The target, an ASCH domain-containing protein from Actinomycetes: MPNAPVDHAAAHALWEAYRSAHPDRATDLEPPSVEVFGDHPELTDELLGLVLDGTKRATAALVAEFAAEGQPLPRIGGHWIACDSTGRPRVILRSTELRLAAFDEVDDRFAYDEGEDDRSLASWRENHRRYWQRVTATLGFEWTEQHEIVLERFEVAWRAD

The starting design, a 77-residue minibinder: MTPLEILEELYKKHPEIFKEDFEELLEEVRKKLPEEPGLTGEQFVINIIMEIHYNNLFSPNSEKFRRIVRKYLKEVE

Predicted complex (target, then binder):
Amino acid sequence: MPNAPVDHAAAHALWEAYRSAHPDRATDLEPPSVEVFGDHPELTDELLGLVLDGTKRATAALVAEFAAEGQPLPRIGGHWIACDSTGRPRVILRSTELRLAAFDEVDDRFAYDEGEDDRSLASWRENHRRYWQRVTATLGFEWTEQHEIVLERFEVAWRAD
Amino acid sequence: MTPLEILEELYKKHPEIFKEDFEELLEEVRKKLPEEPGLTGEQFVINIIMEIHYNNLFSPNSEKFRRIVRKYLKEVE
């Protein structure tokens, strides 16, 4: 089953609450994107749970994913809103670091900070190869290890109640 | 170090990645400086370089630029 559509009205309300509380931090020029981790409900909720418990502090996405969806890249100091599999916004994330890498350039420190599975680079590579094979098939292009990856570190800026 | 000083140093080290685009890059940096006041100079330059790189994904310079940007990004964290 696919994720439910994101609730943009609830996301807007969450952003306004954060902006009112921290106007000096919420300085984004464009409205934050409203997204989910992963590509299906079980994965989405698992990854979000890791963010909420402090284990997951990084994420990786292909530059080609952003391009295929017509989305800008994240910006250091910018924000995005992560929803659960039911489309409910749960957290506002603030990007703190950005890098670009090919698949074979991702290191064990980034894999650990991404916080998934056993946090090892070997597990990271196995799981992300499978994940990107699904994602690229859905978006209509071929996965290769030459795809450019945006490596993002983030912090939790605000939580939904 | 200011964002313009960082770009000038990068240009000195790797002028070939900037060719016809360096003056446009400087102009973009000057336009965006007042809009991102909470960032270090390095963070600001990273944001700008990433945006320019992304907008040029399929140009002949984007792959070389990407390699230089990745080396720079490792040095600043």

The site combines two largely nonpolar patches on the target, one around V63, F66, A67, P72 and L73, the other around I76, L98 and L100. The target's R75, E105 and E148 add charges alongside them. The binder meets this surface mainly through helix 3, with further contacts from its loops and helix 4. All structures and effects described here are computed from models of the interface, and none is measured.

The first step is N47V+E77Q, and its predicted effect is strongly negative. In the starting design, N47 on helix 3 rests against target R75 and I76 and hydrogen-bonds to the I76 backbone, while the terminal E77 only grazes target E97 and R99. The variant cannot be placed reliably on the target. Valine's inability to make that hydrogen bond is a plausible cause, but the two substitutions are not separated. The start remains the working design.

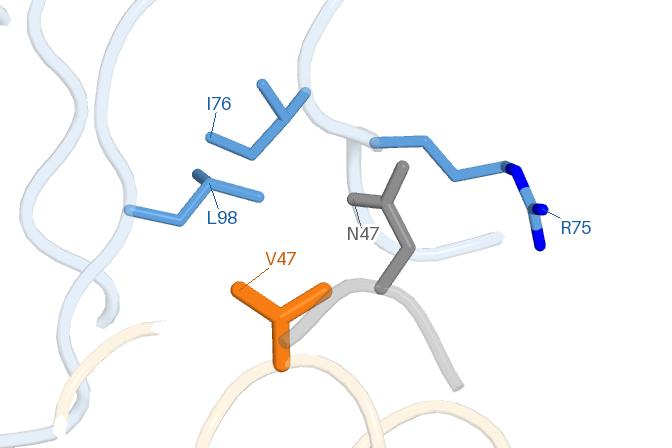
N47V beside target R75, I76 and L98, with the old side chain gray, the new one orange and target residues blue. Only one of the repeated predictions is pictured each time, with dashes for its possible hydrogen bonds; only those that persist from model to model count as bonds in the text.

K32W+H53K has a large negative predicted effect. K32 on helix 2 sits near the like charge of target R75, and H53 on helix 3 lies against target E148 and hydrogen-bonds to it. On paper, the pair removes a repulsion and offers a salt bridge, yet no dependable complex emerges to show which substitution does the damage.

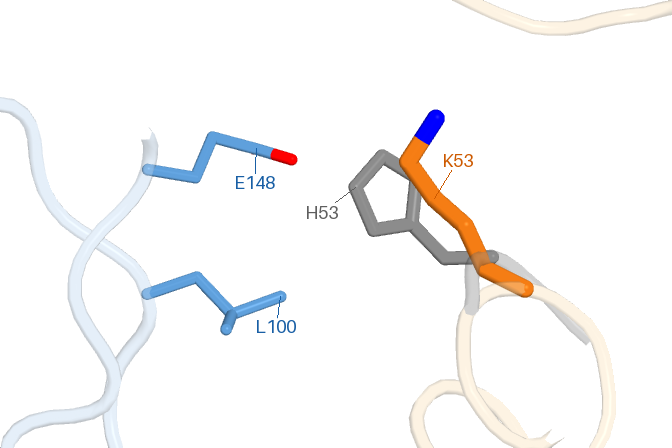
H53K with target L100 and E148.

For E51P, the prediction is sharply negative. E51 forms a salt bridge with target R75 from within helix 3. Proline lacks both the charge and the backbone NH that a helix needs, so either loss could explain why the binder's placement becomes uncertain.

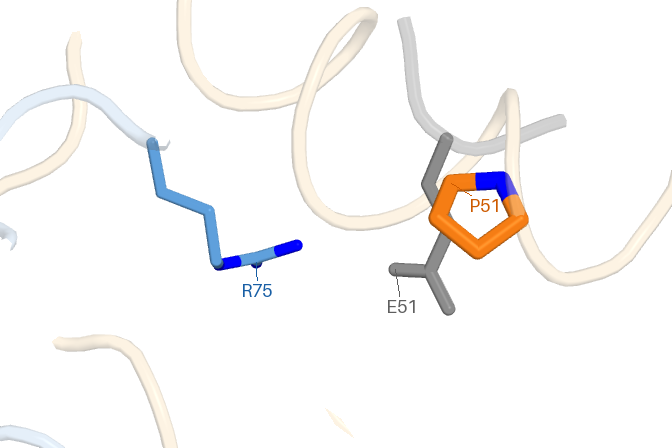
E51P, laid onto the earlier design's pose, near target R75.

R66N comes out about neutral and is not kept. R66 on helix 4 leans on target E148 and forms a salt bridge with it, whereas the shorter asparagine has no consistent partner. This ion pair appears dispensable, as those exposed to water often are.

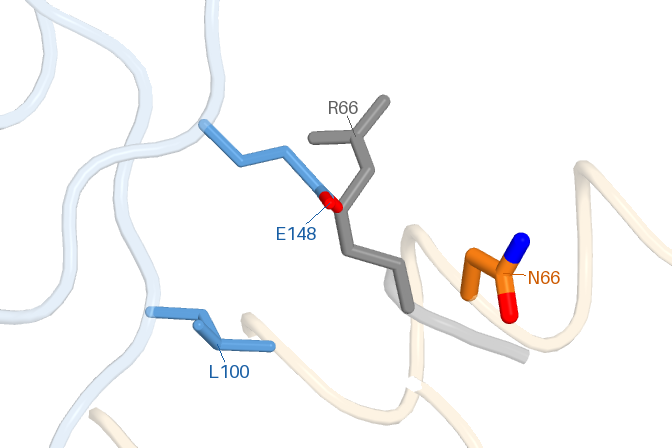
R66N with target L100 and E148.

Next is Q43R, with a strongly negative predicted effect. Q43 on helix 3 sits against target I76, and the arginine variant has no well-defined binding mode. A longer, charged side chain may be hard to accommodate beside that nonpolar residue.

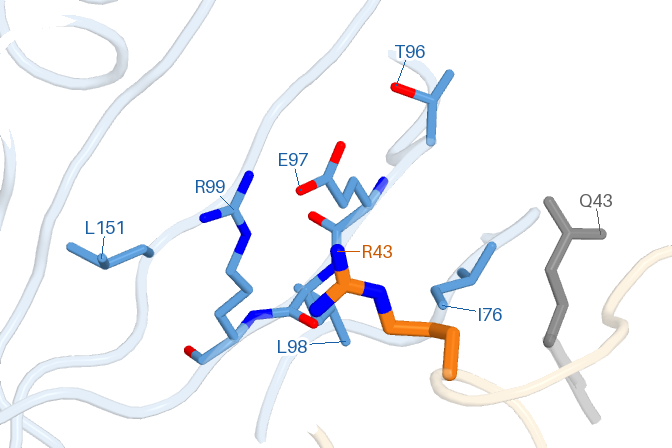
Q43R, overlaid on the earlier design's pose, with target I76, L98 and R99 among the residues drawn.

The predicted effect of N47D is heavily negative. The contacts of N47 with target R75 and I76 give way to an unreliable complex. Aspartate is almost the same shape as asparagine, but it is charged and has no amide NH2 to donate a hydrogen bond. This suggests that the target backbone at I76 needs a neutral donor, even with the positive R75 next door.

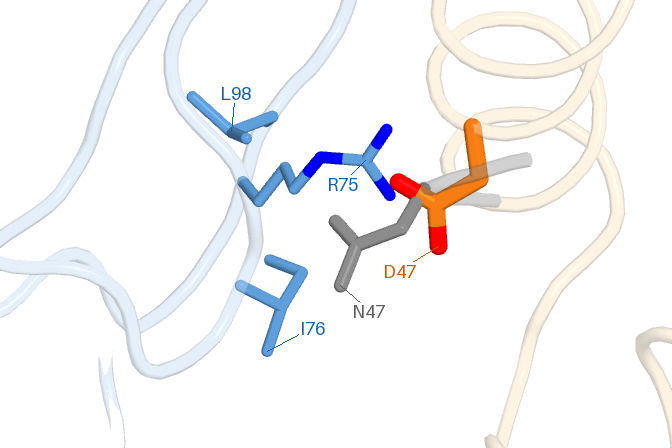
N47D with target R75, I76 and L98.

With L73Q in the binder, the predicted effect is strongly positive. The leucine on helix 4 only skims target L98, R99 and L100. Glutamine settles against R99 and L100 and hydrogen-bonds to the L100 backbone, and binder V69 also comes into contact with L100. The likely lesson is that a strand with an available backbone group can reward a polar side chain more than a loosely fitting hydrophobic one. This becomes the working design.

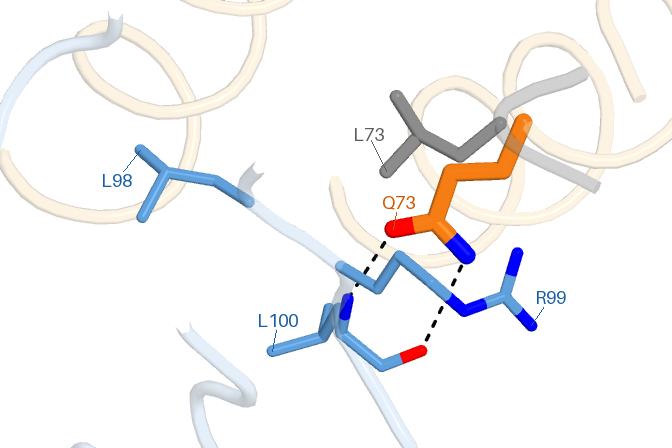
Binder L73Q with target L98, R99 and L100.

K32I leaves the prediction essentially unchanged. Isoleucine removes the positive charge near target R75 and brushes target L29, while binder M50 picks up target L73. The apparent repulsion probably costs little, and K32 stays.

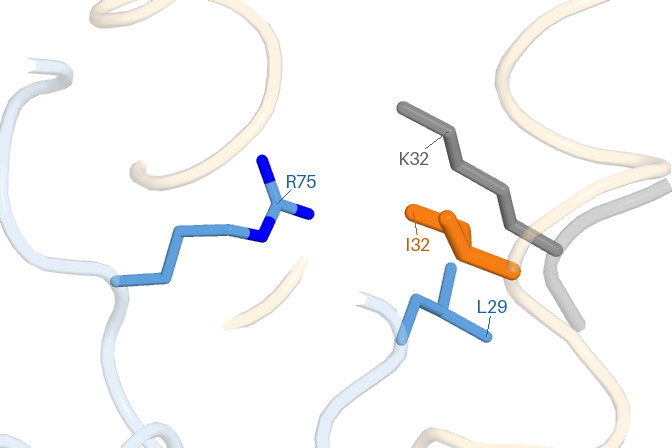
K32I with target L29 and R75.

L57N produces a large negative effect in the prediction. L57, in the loop after helix 3, covers target V63, whereas asparagine makes only glancing contact with V63 and E148. Binder H53 gains a contact with target L100, but that seemingly cannot replace the lost hydrophobic pairing.

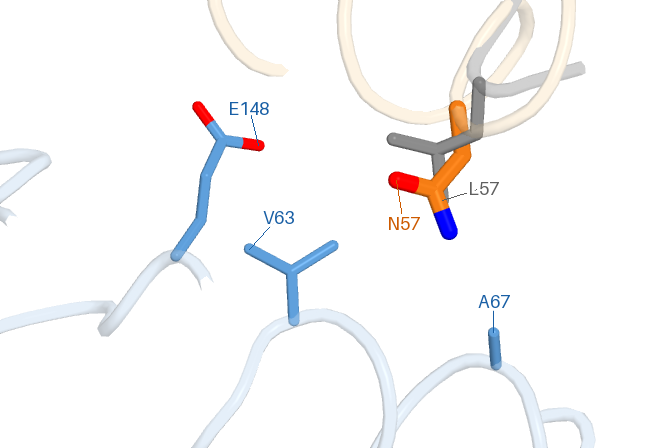
L57N with target V63, A67 and E148.

For H53Y, the predicted effect is roughly neutral. Tyrosine gives up the histidine's hydrogen bond to target E148 and lies against target V63 and L100 instead. Binder F58 also reaches target A67, and binder R70 forms a salt bridge with E148. The gains and losses appear to cancel, and the working design keeps H53.

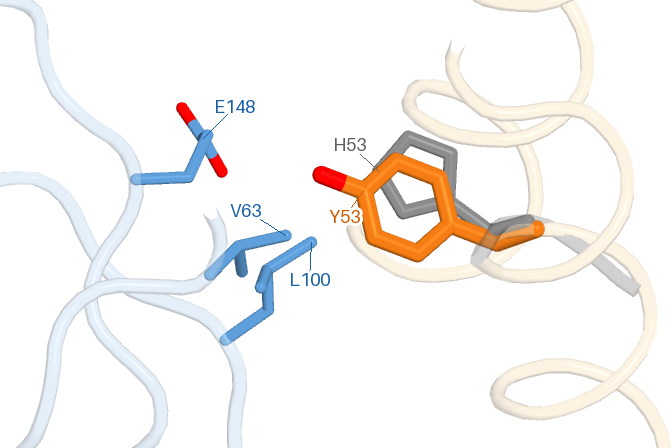
H53Y with target V63, L100 and E148.

N47D comes up again, now with Q73 in the binder, and the predicted effect is strongly negative. Where asparagine bonds to the backbone of target I76, aspartate once more leaves the docking unresolved. The added hydrogen bond on helix 4 evidently does not compensate.

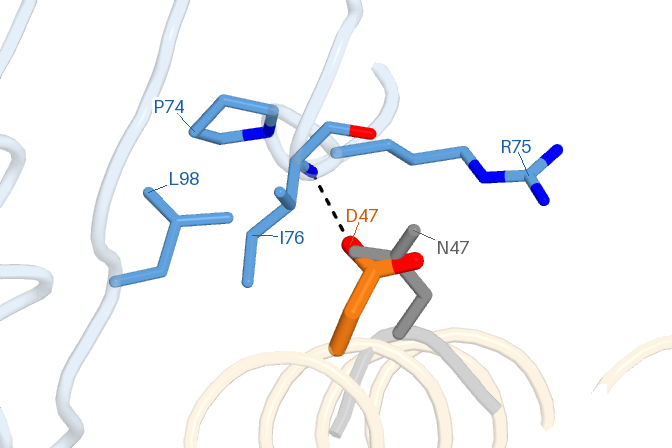
N47D with target P74, R75, I76 and L98.

L39A+N47S gives a steeply negative prediction. The loop residue L39 contacts target I76, but alanine hardly reaches it, and binder I46 loses its hold on I76 too. Serine preserves the contacts of N47, including the backbone hydrogen bond. New contacts from binder E36 to target R94, and from binder M50 to target L98 and R99, do not rescue the design. Thinner coverage of I76 is a reasonable explanation, though neither substitution is tested alone.

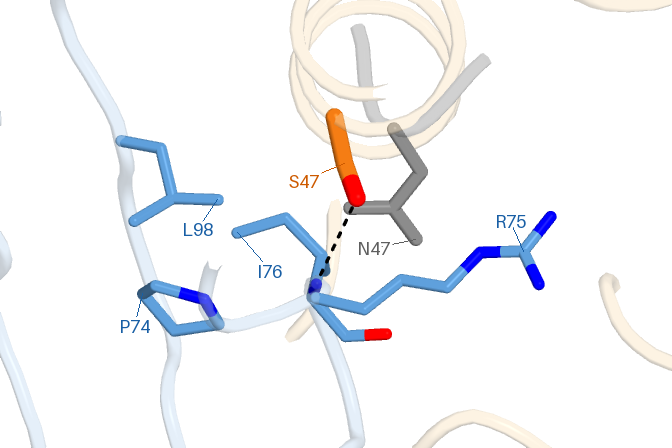
N47S with target P74, R75, I76 and L98.

D21V+F44Q has a positive predicted effect. Neither position 21, in a loop, nor position 44, on helix 3, has a lasting contact with the target before or after, so the contacts do not explain the gain. Both substitutions join L73Q in the working design.

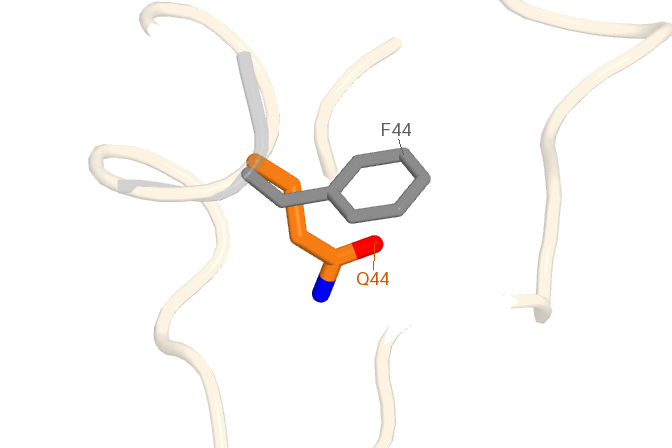
F44Q, with no target residue close enough to be drawn.

The prediction for Y54A+L57M is strongly negative. Y54 on helix 3 nestles among target V63, F66, A67, P72 and L73, with hydrogen bonds to the backbone of F66, A67 and Q71. Alanine retains only the L73 contact. Methionine still covers target V63 and adds A67, which binder F58 also reaches. Emptying the tyrosine's pocket looks like the main cost, although the paired change cannot prove it.

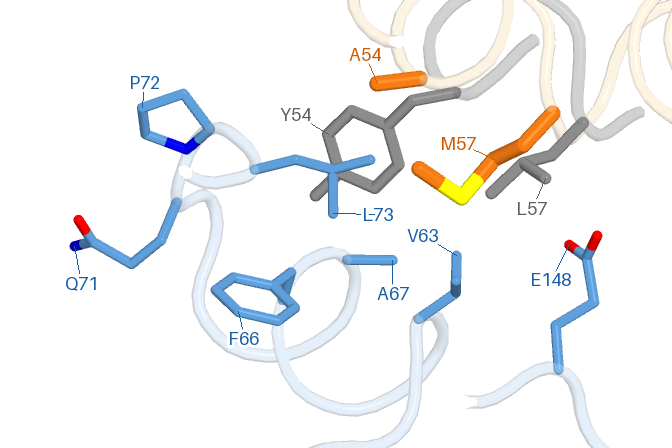
Y54A+L57M with target V63, F66, A67, Q71, P72, L73 and E148.

H53I carries a large negative predicted effect. Isoleucine loses the interaction with target E148 and scarcely meets target L100. Helix 4 contacts change as well: V69 and Q73 no longer pack against L100, while R66 picks it up and R70 meets target A101 and E105. Since tyrosine is tolerated without the E148 hydrogen bond, the trouble may lie in replacing a flat ring with a branched side chain.

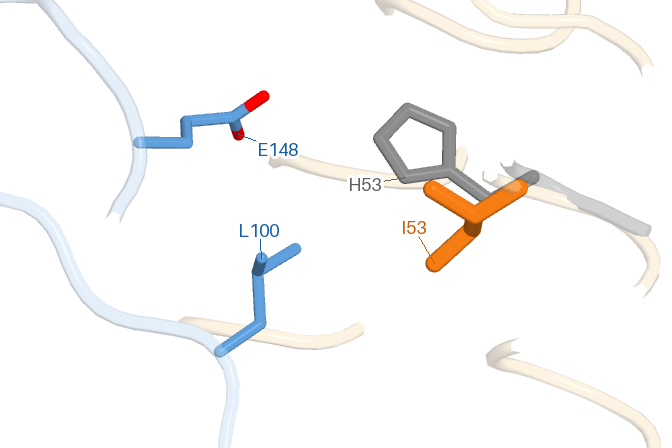
H53I with target L100 and E148.

With H53F+Q73L, the computed effect is sharply negative. Phenylalanine touches target V63, L100 and E148 but cannot make the histidine's hydrogen bond. Restoring leucine at binder position 73 removes the bond to the L100 backbone, and binder V69 loses L100 too. Given the earlier L73Q result, the reversion could account for much of the drop, leaving the effect of phenylalanine unknown.

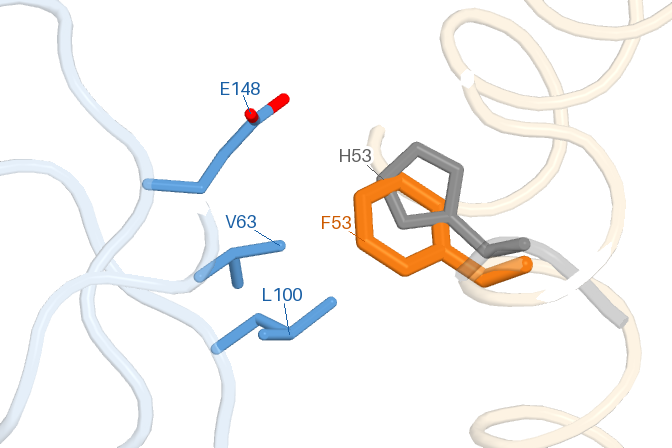
H53F with target V63, L100 and E148.

M50L yields a positive predicted effect and is kept. In the working design, M50 on helix 3 contacts target L73, L100 and V150, while leucine sits against L98 and L100. Its more compact, less flexible side chain may fit these strand leucines better, though the contacts alone do not settle the reason.

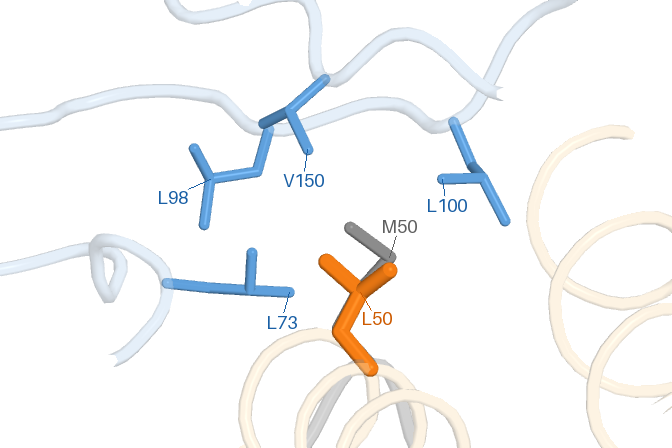
M50L with target L73, L98, L100 and V150.

The best design overall is D21V+F44Q+M50L+L73Q, with a strongly positive predicted effect relative to the start and a confidently modelled interface: MTPLEILEELYKKHPEIFKEVFEELLEEVRKKLPEEPGLTGEQQVINIILEIHYNNLFSPNSEKFRRIVRKYQKEVE

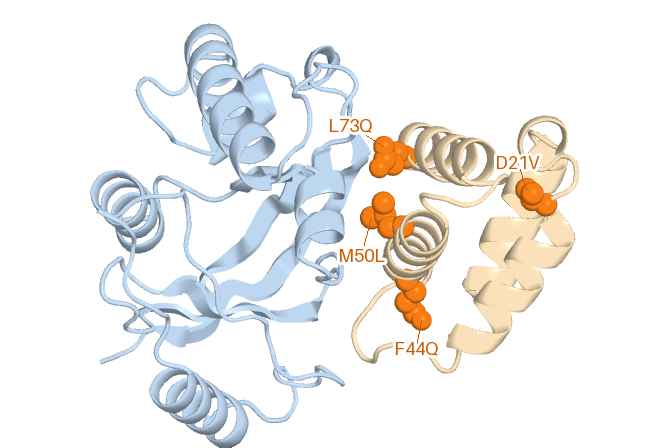
The whole final complex, with the target pale blue, the binder pale orange and the side chains that differ from the start as orange spheres.

For this target, the predictions favor a binder that covers the nonpolar patches and hydrogen-bonds to the backbone beside them. In the binder, that means a neutral amide at N47 for target I76, another at Q73 for target L100, and probably the ring and hydroxyl of Y54 for the pocket around target F66 and A67. Around these, binder L39, Q43 and I46 enclose target I76, leucine at position 50 meets target L98 and L100, and the hydrophobic L57 covers target V63. Binder position 53 does best with a ring, either histidine or tyrosine.

The predictions disfavor aspartate at binder position 47, arginine at 43, proline at 51, isoleucine at 53 and asparagine at 57. Removing the charge at binder K32 or R66 changes little, so the models point toward close fit and backbone hydrogen bonds ahead of tuning those charges.